User: The target is a GrpB family protein from Microbacteriaceae. Its site spans helices, strands and loops, with many arginines among hydrophobic patches.

Target sequence: MRADLGLRRGIVDIAPASDSWARAFVDVHATLASNAPASVIAIEHIGSTSVPGLDAKPILDVLIGVRSGAEMSSLDDWLIGHGMLLRGNADGIRPDRMYGYELEPMIRLANVHVLEHGDADWRRYLAFRNHLRTNPADRDAYGILKRRLAAQHPDDRLAYIDGKESFILPRRGR

Starting minibinder, 73 residues: MEIELDDGKFVKIDLEKLKPIKEIRSGNFYEITYKLEDGTILFVLFKEDENGNLNVKDVESEEYAKRRHLDFW

How are changes to this binder judged?

Reply: Each candidate is compared with the parent sequence, the best design so far. Structures and outcomes alike are computed, so every ranking reflects a prediction rather than a measurement.

User: What does D6S/F72M do?

Reply: It ranks better and becomes the parent sequence. In the binder's helix, M72 keeps phenylalanine's packing against target I46, G47, D61 and Y125 and its backbone hydrogen bond to target S48, losing only target H113. A flexible hydrophobic chain apparently suits this pocket. Loop residue S6 gives up aspartate's contacts with target R157 and L158 and just grazes target R9 and G10. Neither mutation can be credited alone.

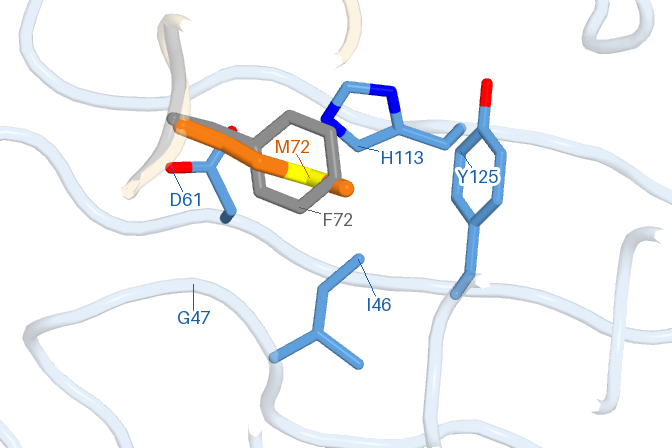
F72M is shown with the old side chain in gray, the new one in orange, and target I46, G47, D61, H113 and Y125 in blue. Here and below, any dashes link polar atoms that lie close in one sampled model; the text counts only contacts that most of the models share.

User: How about V56A/E60Y, in the binder's sixth strand?

Reply: The predicted effect is negative. Position 56 has no lasting target contact either way. E60 forms salt bridges with target R87 and R94, whereas tyrosine hydrogen-bonds to the R87 backbone and rests on target A90. Losing a negative charge among arginines is a plausible cost.

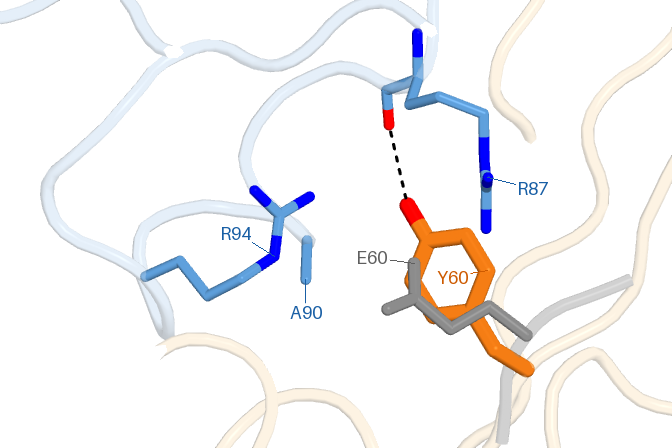
E60Y is shown with target R87, A90 and R94.

User: And F29W/R68L?

Reply: This candidate ranks far worse. In the fourth strand, W29 still meets target I80 and L85 but loses L86. In the helix, L68 keeps arginine's packing against target R94 and M98 while removing a positive charge near several target arginines. That looks helpful, but binder E31, F43 and L45 all lose interactions with target R87, which may outweigh any relief.

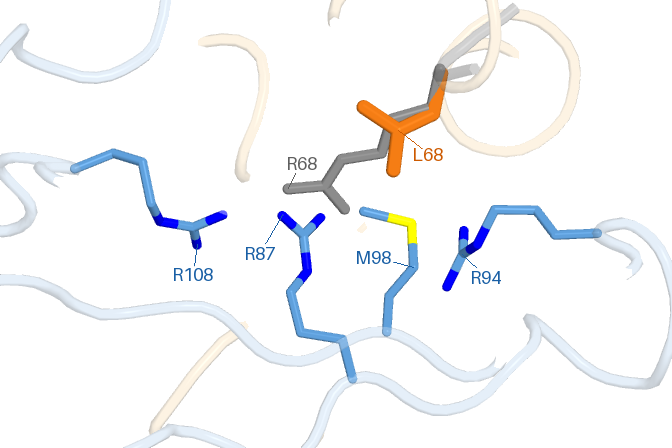
R68L appears beside target R87, R94, M98 and R108.

User: What happens with E31D/L70A?

Reply: The predicted effect is strongly negative. In the fourth strand, D31 preserves glutamate's salt bridge to target R87. In the helix, L70 lies against target I161, E165 and I168, with a backbone hydrogen bond to target K164, while alanine only brushes I161 and K164. The lost hydrophobic packing is the likelier cause.

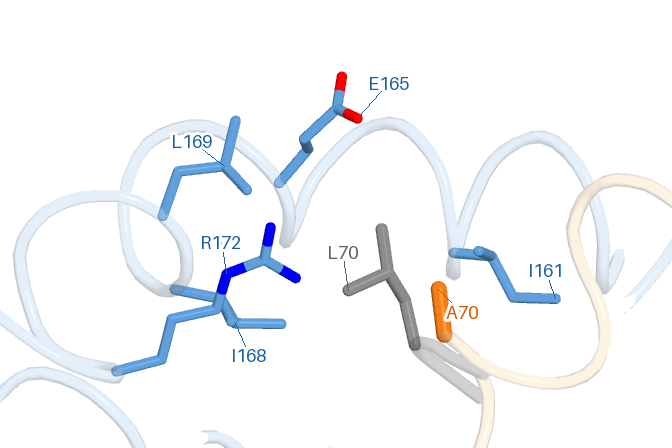
L70A is shown with target I161, E165, I168, L169 and R172.

User: How does E63A/A65T, in the binder's helix, fare?

Reply: It ranks worse. A63 gives up most of glutamate's contact with target L158. T65 keeps alanine's contact with target I93 and adds R94, while binder F43 stops packing against target D91. Threonine's branched side chain generally suits helices less well than alanine, which could contribute.

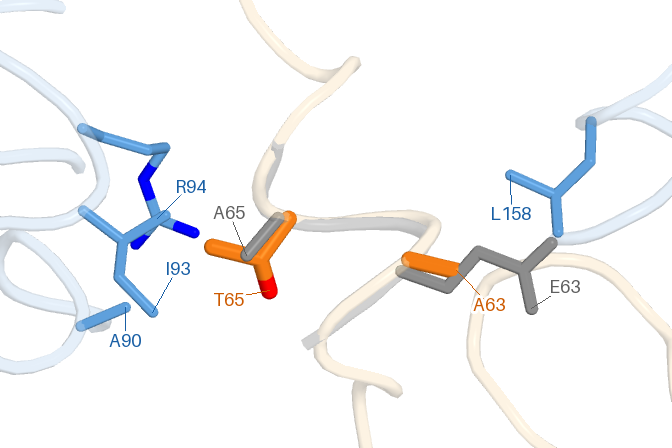
A65T and E63A are shown with target A90, I93, R94 and L158.

User: What about I24E/E62A?

Reply: The predicted effect is positive, and both mutations are carried forward. Position 24, in the third strand, has no stable target contact before or after, and helix residue A62 loses most of glutamate's packing against target I93. Elsewhere, binder D58 regains a salt bridge to target R108, and binder R67 again meets target L158. The mutated residues' own contacts do not explain the gain.

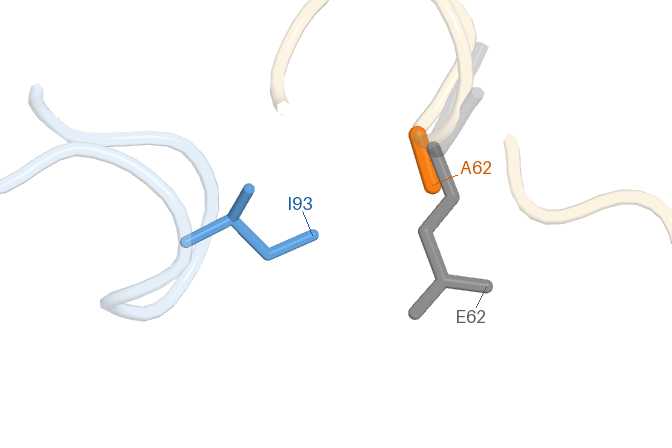
E62A appears beside target I93.

User: What does K57Y/R68F do?

Reply: It ranks worse, so the parent sequence stays. In the sixth strand, Y57 keeps lysine's backbone hydrogen bond to target R9, adds packing against target L85 and P105, and hydrogen-bonds to target E102. F68 retains target R94 and M98 and also reaches N111 and H113. Losses elsewhere may offset these gains: binder E4's salt bridge to target R8, binder F43's hydrogen bond to target R87, and binder L45's contact with target L86.

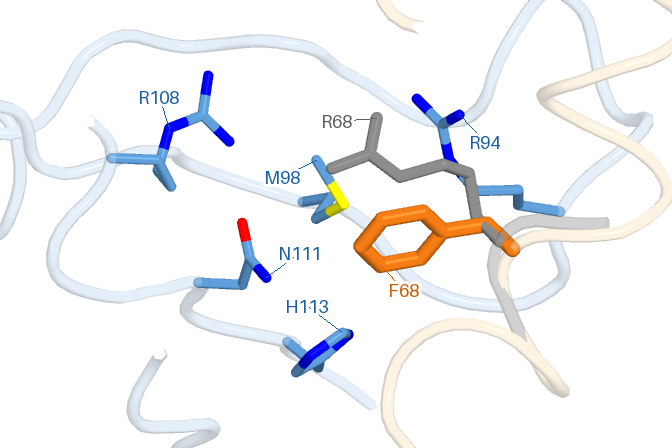
R68F is shown with target R94, M98, R108, N111 and H113.

User: And R68F/H69W, neighbours in the helix?

Reply: Here the predicted effect is negative. F68 keeps target R94 but exchanges M98 for P95, H113 and Y125. W69 lies against target I168 and R172, where histidine only skims target Y125 and R172. Binder M72 loses contact with target G47, so the adjacent bulky rings may disturb how the helix end sits.

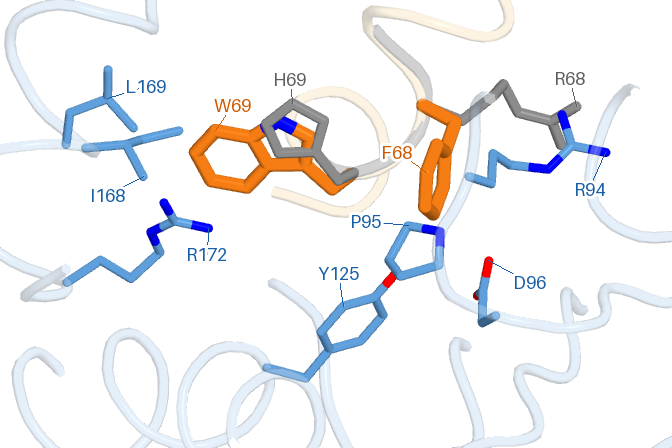
R68F and H69W are shown with target residues including R94, P95, Y125, I168 and R172.

User: How does K66R/R68F compare?

Reply: It ranks far worse. Helix position 66 touches target I93 with either side chain. F68 contacts target M98 and N111 but leaves R94, while binder D7 loses target L158 and binder M72 again loses target G47. Every hydrophobic replacement of R68 accompanies a decline, suggesting that arginine fits despite the nearby positive charges, although each comes with another mutation.

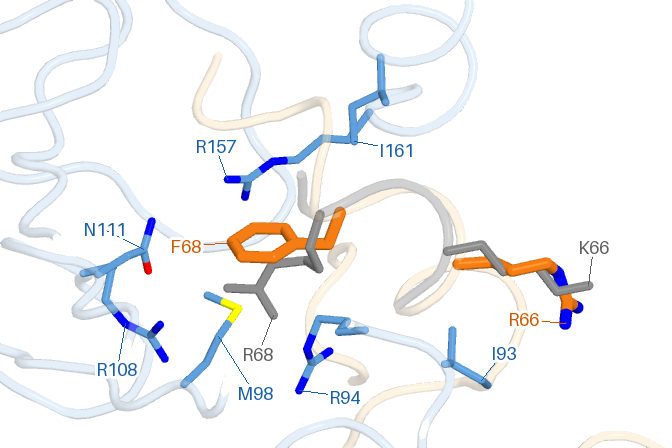
R68F and K66R are shown with target residues including I93, R94, M98, R108 and N111.

User: What is the result for F29Q/K57Y?

Reply: This candidate ranks better and is the new parent sequence. F29 packs against target I80, L85 and L86; glutamine keeps I80 and hydrogen-bonds to the backbone of target M84 and L86. An amide seems well suited to this accessible stretch of backbone. Y57 again adds target L85, P105 and E102 to lysine's backbone bond with target R9. K57Y thus appears in both a better and a worse candidate, so its partner mutation seems to matter, and its own contribution is unresolved.

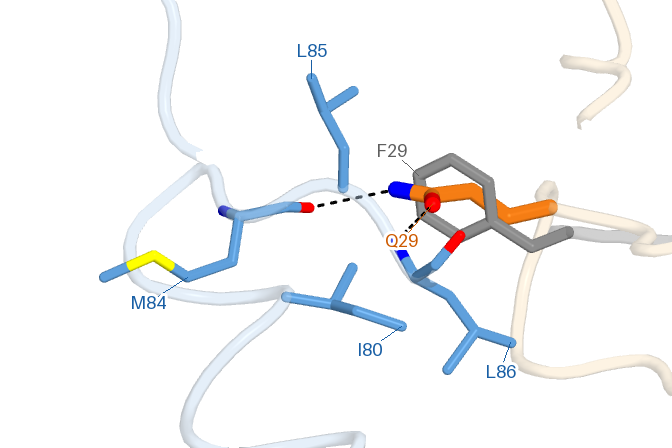
F29Q is shown with target I80, M84, L85 and L86.

User: What about E60Y/H69W?

Reply: The predicted effect is large and negative. Y60 replaces the salt bridge to target R94 with a hydrogen bond, and contacts target A90 and the R87 backbone. W69 keeps histidine's contact with target Y125 and adds I168 and R172. Binder E31 also loses its salt bridge to target R87, so extra packing appears a poor trade for charge pairing.

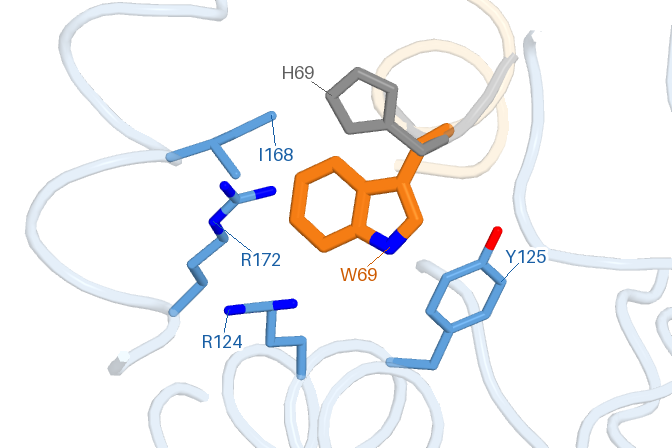
H69W appears with target R124, Y125, I168 and R172.

User: How does E31V/E60Y do?

Reply: It ranks worse. V31 touches target L86 instead of pairing with target R87. Y60 packs against target R87, A90 and M98 and bonds to the R87 backbone, but gives up the salt bridge to target R94. Both mutations remove acids, probably leaving these arginines less well compensated.

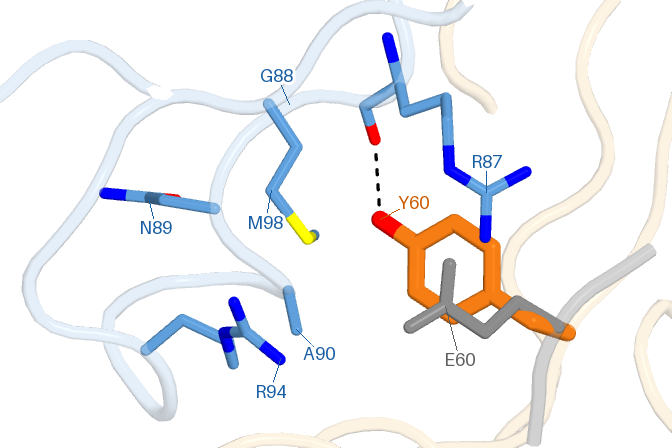
E60Y is shown with target R87, G88, N89, A90, R94 and M98.

User: And E24K/E63Y?

Reply: That ranks far worse. In the current parent sequence, E24 pairs with target R97 while lying near the like-charged target D76; lysine pairs with target D91 instead. Y63 packs against target L158, which glutamate hardly reaches. These changes look harmless locally, but binder S6, D7 and K9 lose interactions with target G10, L158 and D156, respectively, which may explain the drop.

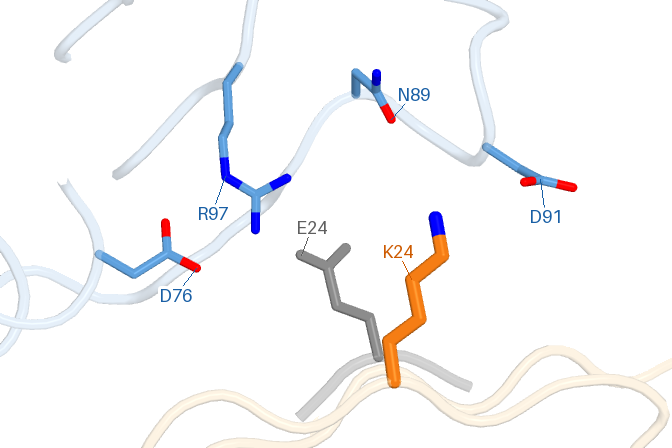
E24K is shown with target D76, N89, D91 and R97.

User: What happens with E60Y/K66R?

Reply: A strongly negative effect is predicted. R66 touches target I93 just as lysine does. Y60 again trades the salt bridge with target R94 for contacts with target A90 and the R87 backbone. E60Y accompanies a decline with every partner tried, which points to a need for the charge without isolating it.

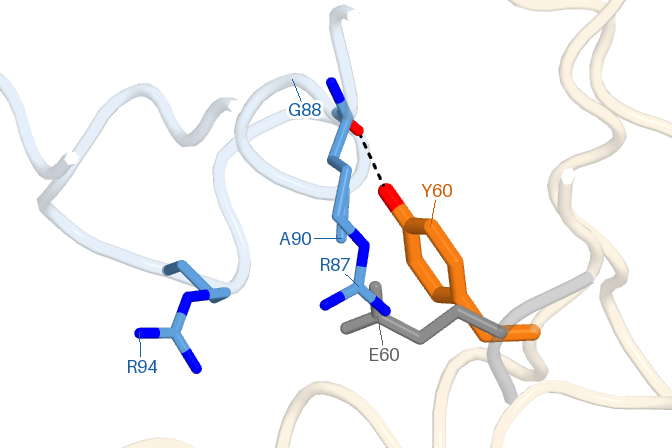
E60Y appears beside target R87, G88, A90 and R94.

User: How about F43W/A62G?

Reply: It ranks far worse. In the fifth strand, W43 keeps phenylalanine's contacts with target R87, A90, D91 and I93 and adds a hydrogen bond to D91. G62 loses alanine's slight touch on target I93. These contacts hardly explain so large a decline. Glycine may destabilize the helix, or the larger ring may shift the binder, whose S6, K9 and E31 all lose contacts.

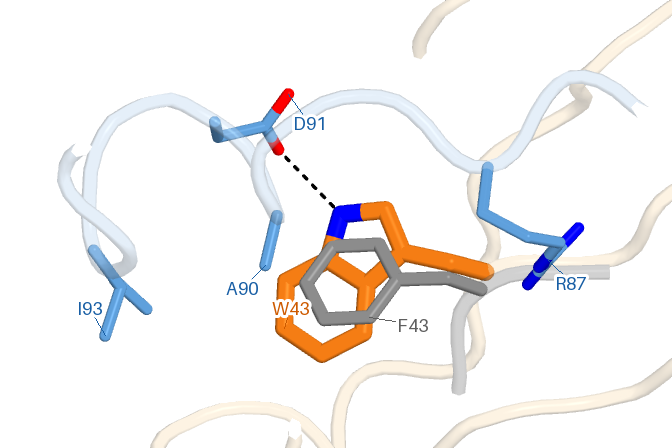
F43W is shown with target R87, A90, D91 and I93.

User: Which design is best overall?

Reply: The one carrying D6S/I24E/F29Q/K57Y/E62A/F72M. It ranks far better than the start, and its interface is predicted with confidence.

Final sequence: MEIELSDGKFVKIDLEKLKPIKEERSGNQYEITYKLEDGTILFVLFKEDENGNLNVYDVESAEYAKRRHLDMW

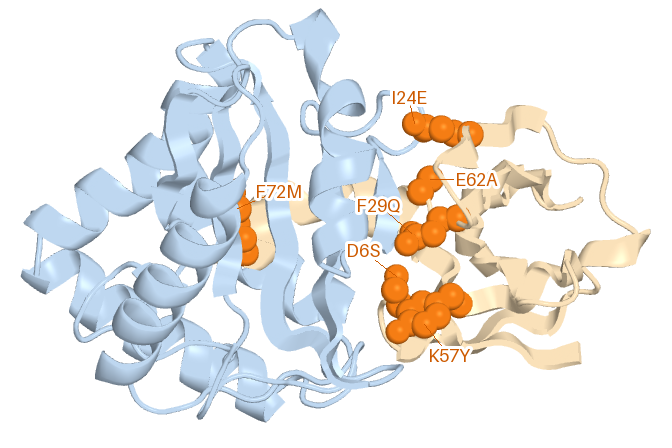
The whole final complex is shown with the target in pale blue, the binder in pale orange, and side chains that differ from the start as orange spheres.

User: What does this target want from a binder?

Reply: The predictions favor substantial hydrophobic side chains at the binder's C-terminal end: L70 against target I161 and I168, and M72 against target I46 and Y125. Binder W73, never varied, sits among target F128, Y142 and I168.

Along the strands, they favor acids at binder positions 31, 58 and 60, facing target R9, R87, R94 and R108. Binder F43 covers target A90 and I93. Binder Q29 and Y57 are favored as a pair, offering an amide to the target's backbone and an aromatic ring to target L85 and P105.

The predictions disfavor candidates with tyrosine at binder position 60, hydrophobic replacements for R68, tryptophan at 29, 43 or 69, alanine at 70, or glycine at 62. Because mutations come in pairs, these preferences are inferences. Added bulk often makes new contacts yet ranks worse, so the modelled interface argues for preserving existing salt bridges and packing before enlarging side chains.